# Fitting an antibody to a bacterial PRD domain

A histidine sits on a helix of the target, a bacterial PRD domain-containing protein, with a methionine about one turn away on either side. The binder facing it is an antibody Fv. All structures here are computed, and every binding outcome is a prediction from a modelled interface, not a measurement.

Target: MNLETRLEILHSSSVIDTDTKDIMVKIINMFKDKYNIILTEENASMMVTHISMAIMRVKNNEDIKSIDVAAYQEVLENENYEKVLEIYDDILAISNISFPEDEKKYILVNICVILENI

Starting binder: VH: EVQLVQSGAEVKKPGESLKISCKGSGYTPIIYAVGWVRQMPGKGLEWMGIILRRKSDIRYSPSFQGQVTISADKSITTAYLQWSSLKASDTAMYYCARAISVGGSIRFELWGQGTLVTVSS VL: DIVMTQTPLSSPVTLGQPASISCRSSQSLLSPDNMFMLSWLQQRPGQPPRLLIYENMFRASGVPDRFSGSGAGTDFTLKISRVEAEDVGVYYCMQTLQYPFTFGGGTKVEIK

Backbone model:
């Protein structure tokens, strides 16, 4: 199982649309090309799924539960916080999506986890 | 290749203590968690608890809270399951499983070979 | 605790024919990311459990495509499209939405 196969299953099951799948491929490639980070099913399956669903929720005008305060506090205290924000801005640029604050917080947590495991 | 290797089979008497181990070969990334599962002879699987290595957080199933202790070494390569005083009803196969725990999502993709614990007079 | 109920308890199947195993949870397994936090495990005779399917629909590494998961909400199905001799064993569903994690009672698949 790899991230490309995950996206194909989500797309073929109508969980995500073609545009969202294409955006996610660009995001995966951006991690490799700009940050020299190879995303895999092991290290990034949750981030890839979360961003995919965040895009679909925004398109469908759907909300998400607020993130656990303790989880988000770890982002704010992370020594890589500035890099996390830089990566987030690159994701915004690729997706052209204006994420609500609750979606942003979840995405930041997922980026932190990836950076801590490289 | 990453594998989970558990300590060997144990034959014990009621009242004795026991500590069994689960060791990852290669390395143990910070995001991994280790869960423990009991299988009584001829029965199904029971989740006992999990240690979340990132925060040294331990969660027990209510059925096992206070009955066993889950721990890991500081090098984070080995997890342990221990009893202070074994009972005959602790006779079972015990599995460890490594989980990926990212953003609250957990799956147990790598399993140890099991440790058979026999407790009898 | 989320109760997981599997049916049937035993599924004798002719070699090469499909098998279908049902799992029902006492409450929805839907996560905030619209994924169902359900795994399927296989335990061959004398072996440890092996992850087959996670998040209801994703096959674990090395799992053949004859295994598939489907369902939503509280009702889930594992299908084996063409049963092979190596598929003999007990299959468990497991929820990982909330602590304590819980298993179904198991379904024994055997060749008749």
């Amino acid at each position: 199982m790899n991230l490309e196969t995950r996206l194909e299953i989500l797309h073929s099951s109508s969980v995500i649309d073609t545009d969202t799948k294409d955006i996610m491929v660009k995001i995966i490639n951006m991690f490799k090309d700009k940050y020299n980070i190879i995303l895999t099913e092991e290290n990034a399956s949750m981030m890839v799924t979360h961003i995919s669903m965040a895009i679909m929720r925004v398109k469908n005008n759907e909300d998400i539960k607020s993130i656990d305060v303790a989880a988000y506090q770890e982002v704010l205290e992370n020594e890589n916080y500035e890099k996390v924000l830089e990566i987030y801005d690159d994701i915004l640029a690729i997706s052209n999506i204006s994420f609500p604050e609750d979606e942003k917080k979840y995405i930041l947590v997922n980026i932190c986890v990836i950076l801590e495991n490289i | 290749e990453v594998q989970l290797v558990q300590s060997g089979a144990e034959v014990k008497k009621p009242g004795e203590s026991l500590k069994i181990s689960c060791k990852g070969s290669g390395y143990t990334p910070i995001i991994y968690a280790v869960g423990w599962v009991r299988q009584m002879p001829g029965k199904g699987l029971e989740w006992m608890g999990i240690i979340l290595r990132r925060k040294s957080d331990i969660r027990y199933s209510p059925s096992f809270q206070g009955q066993v202790t889950i721990s890991a070494d500081k090098s984070i390569t080995t997890a342990y399951l221990q009893w202070s005083s074994l009972k005959a009803s602790d006779t079972a196969m015990y599995y460890c499983a490594r989980a990926i725990s990212v953003g609250g999502s957990i799956r147990f993709e790598l399993w140890g070979q099991g440790t058979l614990v026999t407790v009898s007079s | 605790d989320i109760v997981m109920t599997q049916t049937p308890l035993s599924s004798p199947v002719t070699l090469g024919q499909p098998a279908s195993i049902s799992c029902r949870s006492s409450q929805s397994l839907l996560s905030p990311d619209n994924m169902f936090m359900l795994s399927w495990l296989q335990q061959r005779p004398g072996q440890p459990p092996r992850l087959l399917i996670y998040e209801n629909m994703f096959r674990a590494s090395g799992v053949p495509d004859r295994f598939s998961g489907s369902g939503a909400g509280t009702d889930f199905t594992l299908k084996i499209s063409r049963v092979e001799a190596e598929d003999v064993g007990v299959y468990y569903c497991m929820q990982t939405l909330q602590y304590p994690f819980t298993f179904g009672g198991g379904t024994k698949v055997e060749i008749k």

Numbering is sequential along each chain. Binder residues are marked heavy-chain or light-chain, and unmarked residues, such as that histidine, H50, are the target's.

## CDR-H1 and the light-chain acids

If heavy-chain I31H + light-chain D33H + light-chain E55Y go into the binder, is the modelled complex more or less stable?

Prediction: Less stable. In the starting design, heavy-chain I31 rests against V113, and light-chain E55 forms a salt bridge with R6. Light-chain D33 hydrogen-bonds to H50, touches M53 and pairs with R57. The mutant cannot be placed reliably. Removing two acids that face arginines is a plausible cause, but no swap is isolated.

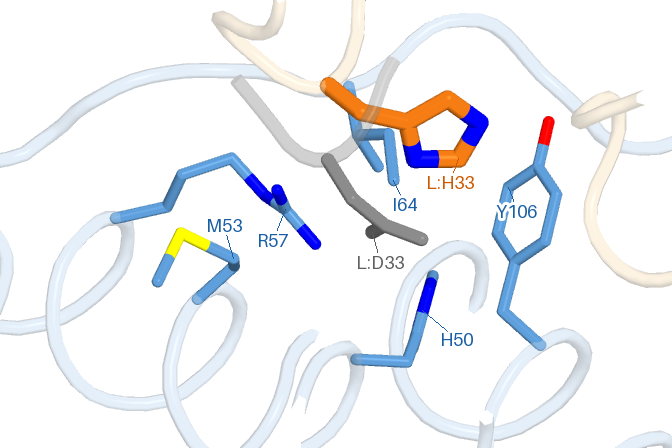
Light-chain D33H near H50, M53 and R57, with the old side chain gray, the new one orange and target residues blue. Each close-up shows one of several predicted models, with close polar atoms joined by dashes; a bond that most other predictions lack is treated as absent in the text.

Is heavy-chain I30M a step backward for this binder?

Prediction: No, a step forward, and it becomes the best design so far. Both side chains only graze E116, and light-chain F58 loses its contact with L10, so the contacts do not explain the gain.

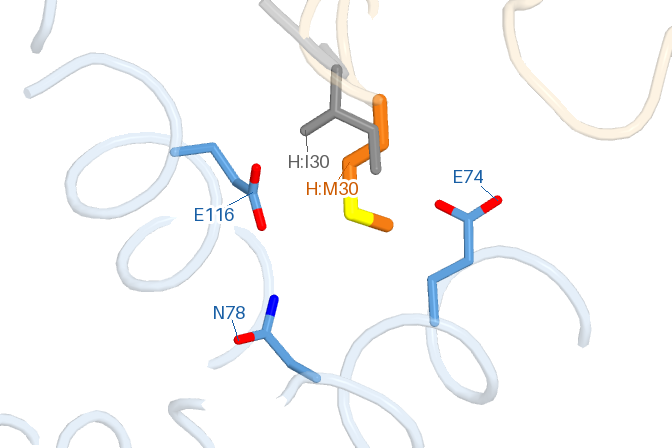
Heavy-chain I30M near E74, N78 and E116, with the old binder laid onto the new pose.

## CDR-H3 and the light-chain loops

How does heavy-chain G103A + light-chain N34G compare with the best design so far in expected affinity?

Prediction: It matches closely, and neither swap is kept. The alanine reaches Y106, where glycine has no lasting contact, while trimming light-chain N34 gives up most of its packing against M53. The binder also shifts, bringing heavy-chain M30 onto C112 and taking light-chain D33 off M53. Gains and losses may cancel.

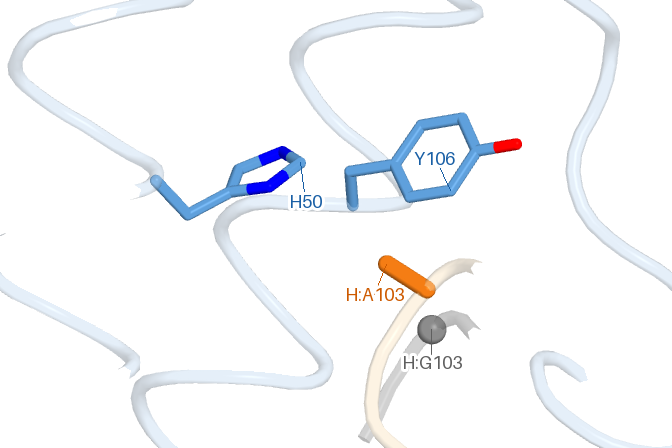
Heavy-chain G103A beside H50 and Y106.

Is predicted binding preserved in the heavy-chain V102L + heavy-chain R107T + light-chain F58W mutant?

Prediction: No, it is reduced. The leucine adds V109 to the valine's contacts with M46, N110 and V113, and the tryptophan retains the phenylalanine's contacts with M1, R6 and I9. Replacing heavy-chain R107 removes a positive charge near R6, but also a hydrogen bond to S45. The pose shifts and light-chain Y54 trades its hydrogen bond with E41 for one with S45, so blame is hard to assign.

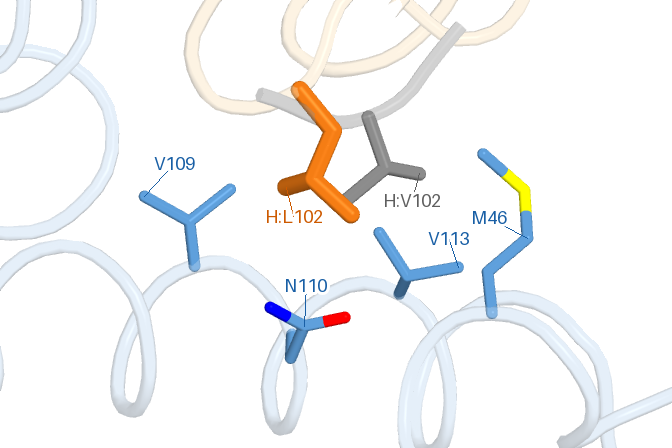
Heavy-chain V102L among M46, V109, N110 and V113.

Rank light-chain F58Y against the best design so far: which is expected to bind more strongly?

Prediction: The best design so far. Its phenylalanine lies against M1, R6 and I9, whereas the mutant has no dependable pose. Tyrosine adds only a hydroxyl, which suggests that this patch tolerates extra polarity or length poorly.

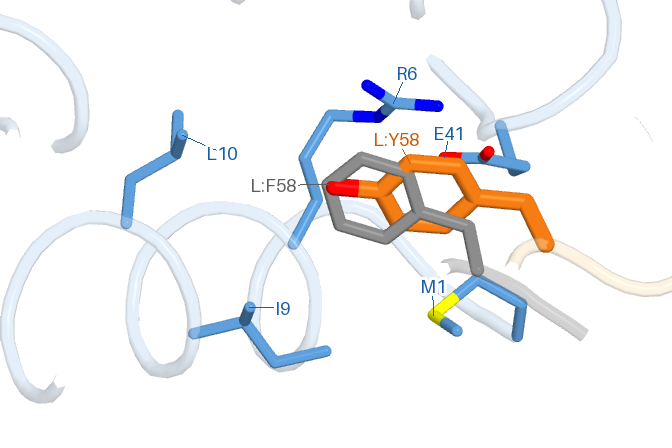
Light-chain F58Y near M1, R6, I9, L10 and E41.

If heavy-chain G103L goes into the binder, does the modelled complex gain or lose stability?

Prediction: It gains, and the swap is carried forward. Glycine makes no steady contact, but leucine nestles against I67, Y106 and V109. It probably fills a hydrophobic recess, of which the earlier alanine reaches only Y106.

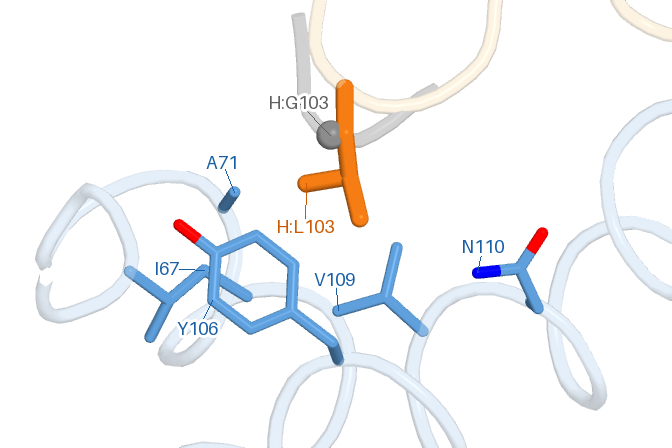
Heavy-chain G103L with I67, Y106 and V109.

Would heavy-chain S105K + light-chain P32E + light-chain D33A set the binder back?

Prediction: Yes, binding worsens. The lysine loses most of the serine's packing against M46. The glutamate improves on proline's faint contact, meeting I64 and Y106 and making a backbone hydrogen bond with R57. The alanine, however, forfeits the aspartate's hydrogen bond to H50 and salt bridge to R57. That may be the main cost, though the swaps are not separated.

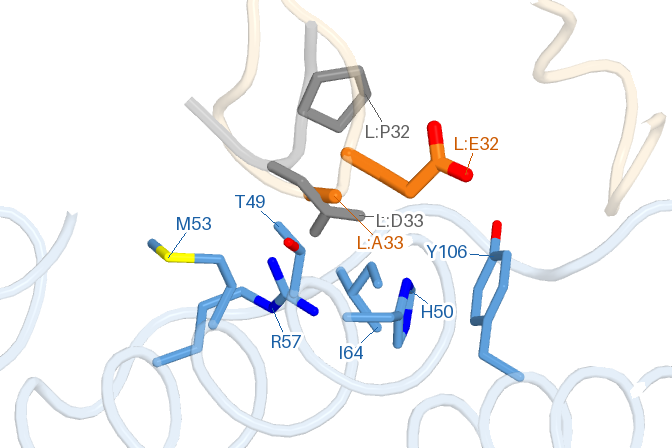
Light-chain D33A + light-chain P32E near H50, M53, R57, I64 and Y106.

How does the computed affinity of light-chain E55D compare with that of the best design so far?

Prediction: It falls short. Aspartate keeps the charge but is one methylene shorter, and the salt bridge to R6 disappears. Reach seems to matter here, and a bridge gained between heavy-chain R54 and E74 does not make up the difference.

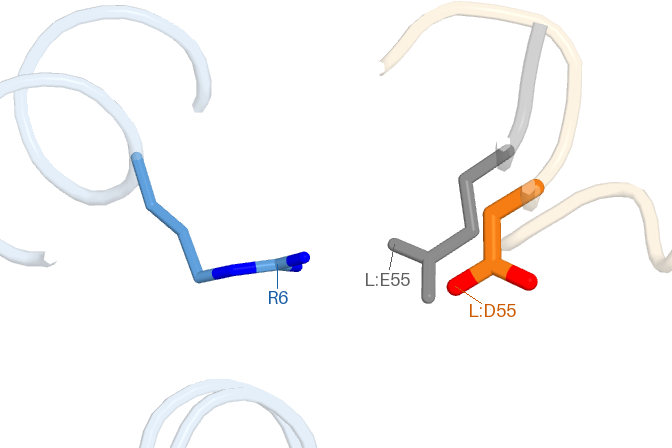
Light-chain E55D and R6.

Does modelled binding hold up with heavy-chain I31G + I100K + G104D?

Prediction: It holds and improves greatly, so all three swaps are kept. Heavy-chain D104 forms a salt bridge with K65, where glycine has no steady partner. Heavy-chain K100 keeps the isoleucine's contact with M46 but not E42. Heavy-chain I31 has no stable contact by now, and its replacement just brushes V113.

Elsewhere, heavy-chain M30 gains C112, V113 and a backbone hydrogen bond with N117. E42 loses a salt bridge to heavy-chain R98, but also its unfavorable closeness to heavy-chain E109. The new charge pair and the resettled CDR-H1 may both help, but the credit belongs to the set.

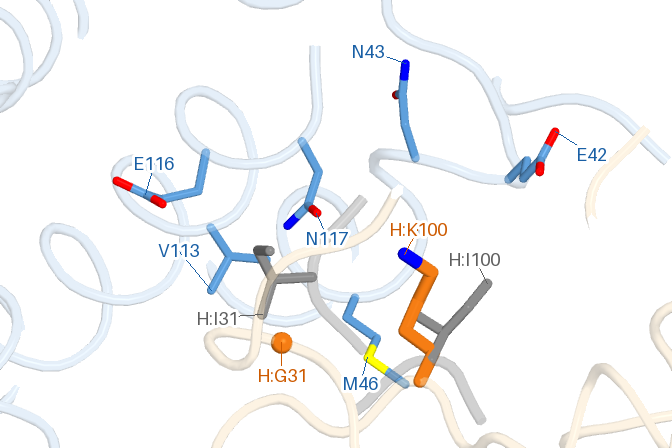
Heavy-chain I100K + I31G with E42, M46, V113 and N117.

## CDR-L1 and CDR-L2

Which ranks higher in predicted binding, light-chain F58R or the best design so far?

Prediction: The best design so far, by a wide margin. The mutant yields no trustworthy pose. Arginine replaces the ring covering M1, R6 and I9 with a positive charge, which R6 would probably repel.

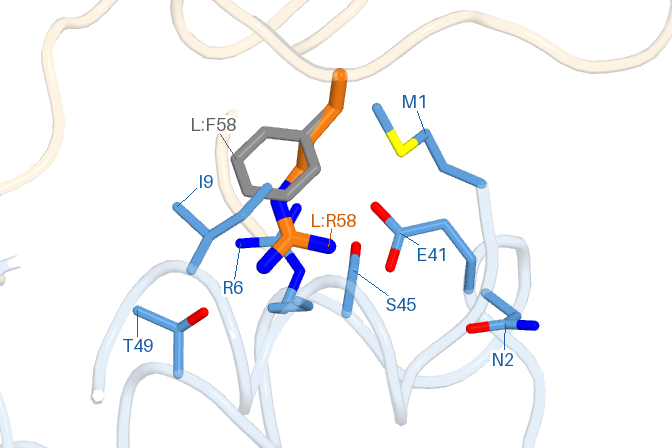
Light-chain F58R near M1, R6 and I9, with the mutant laid onto the earlier design's pose.

With light-chain D33R + F58V in the binder, is the modelled complex more or less stable?

Prediction: Far less stable, and its geometry is uncertain. Arginine reverses the charge that pairs with R57 beside H50, while valine offers M1, R6 and I9 less surface than phenylalanine. Either swap, or both, could be responsible.

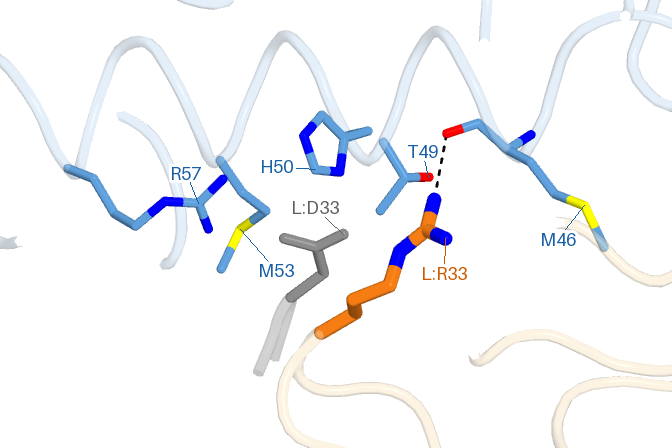
Light-chain D33R near H50, M53 and R57.

Is light-chain M57V a step backward?

Prediction: No, more like standing still, and methionine stays. Both side chains lean on I9, so a smaller hydrophobic group appears sufficient. Heavy-chain Y32 loses its packing against N117 at no evident cost.

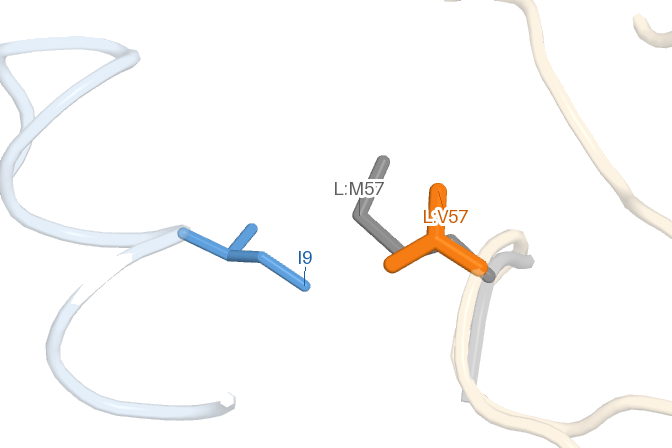
Light-chain M57V beside I9.

## Around E74, N117 and I64

Where does heavy-chain R54H stand against the best design so far in expected affinity?

Prediction: About level, and arginine stays. The salt bridge with E74 becomes a hydrogen bond, and heavy-chain Y32 again leaves N117. A polar partner for E74 may be enough here, even without a full charge.

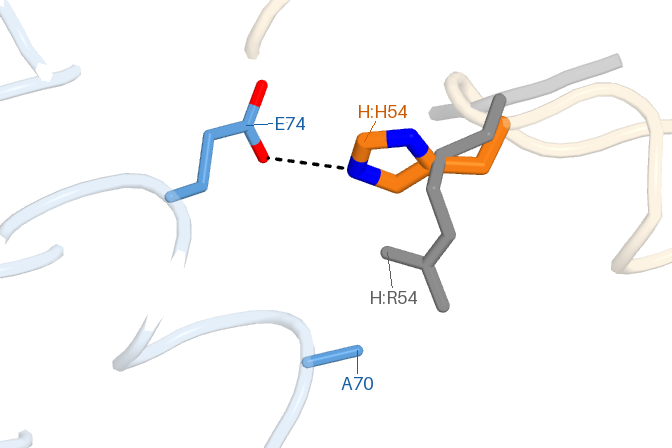
Heavy-chain R54H near A70 and E74.

Is computed binding preserved in the heavy-chain T28N mutant?

Prediction: No, it is sharply reduced. Threonine hydrogen-bonds to N117, whereas asparagine rests against E116 instead. Heavy-chain K100 gains a hydrogen bond to the backbone of E42, but heavy-chain E109 again lies close to that acid. The lost bond and renewed repulsion may together account for the drop.

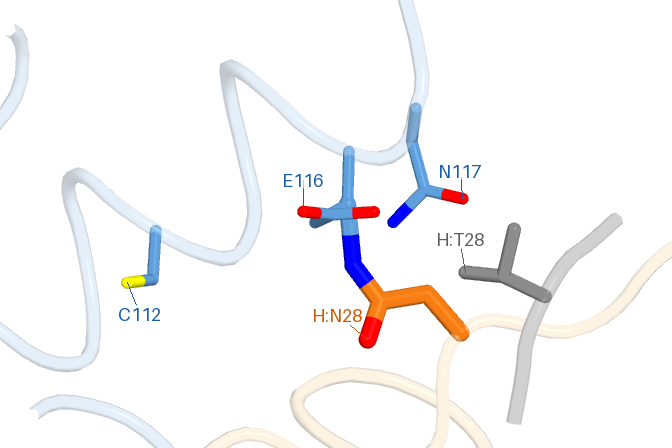
Heavy-chain T28N near C112, E116 and N117.

Rank heavy-chain R53H + light-chain P32I against the best design so far: which is modelled to bind more strongly?

Prediction: The mutant appears stronger, and both swaps are kept. The histidine replaces a salt bridge to E74 with a hydrogen bond and packing, and heavy-chain M30 also reaches E74. Where proline only skims R57, isoleucine makes a backbone hydrogen bond with it and lies against I64, K65 and Y106. The added packing probably helps, though neither swap is tested alone.

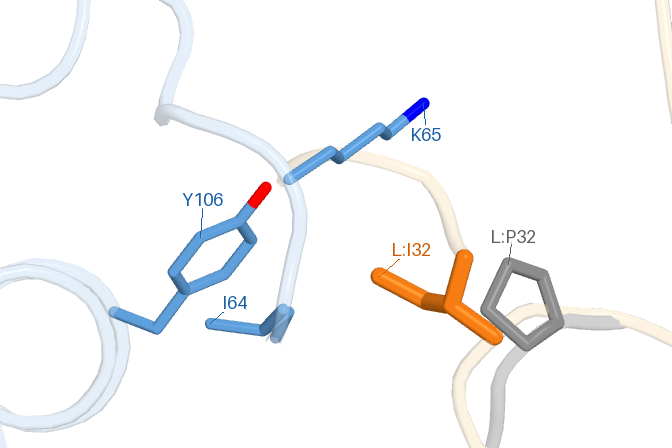
Light-chain P32I with I64, K65 and Y106.

## The whole interface

This last mutant is the best overall, predicted to bind far better than the start. It carries heavy-chain I30M + I31G + R53H + I100K + G103L + G104D and light-chain P32I.

Final binder: VH: EVQLVQSGAEVKKPGESLKISCKGSGYTPMGYAVGWVRQMPGKGLEWMGIILHRKSDIRYSPSFQGQVTISADKSITTAYLQWSSLKASDTAMYYCARAKSVLDSIRFELWGQGTLVTVSS VL: DIVMTQTPLSSPVTLGQPASISCRSSQSLLSIDNMFMLSWLQQRPGQPPRLLIYENMFRASGVPDRFSGSGAGTDFTLKISRVEAEDVGVYYCMQTLQYPFTFGGGTKVEIK

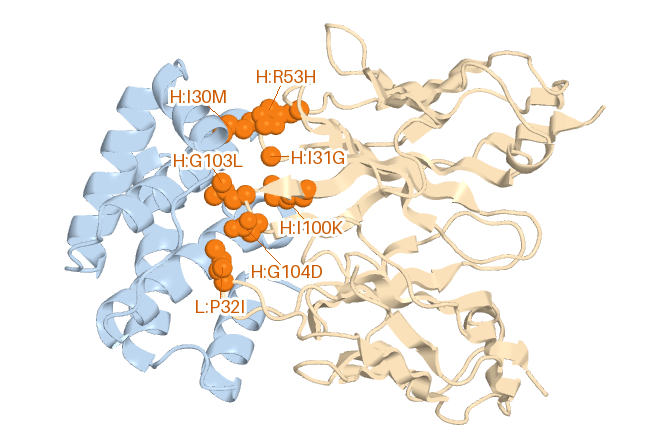
The final complex, with the target pale blue, the binder pale orange and side chains that differ from the start as orange spheres.

On the heavy chain, the predictions favor hydrophobic packing from CDR-H3, with V102 against M46 and V113, and leucine at 103 against I67, Y106 and V109. They also favor methionine at heavy-chain 30, polar partners for E74 at heavy-chain 53 and 54, and threonine over asparagine at heavy-chain 28, although its bond to N117 is not among the final contacts.

On the light chain, they favor acids that reach the target's arginines, aspartate at 33 for R57 and H50 and glutamate at 55 for R6, together with phenylalanine at 58 over M1, R6 and I9. Light-chain I32 against I64 and heavy-chain D104 opposite K65 are supported only as parts of combinations.

The predictions argue against shortening light-chain E55 or putting a hydroxyl or positive charge at light-chain 58. Every mutant that replaces light-chain D33 also fares worse, though always alongside other swaps.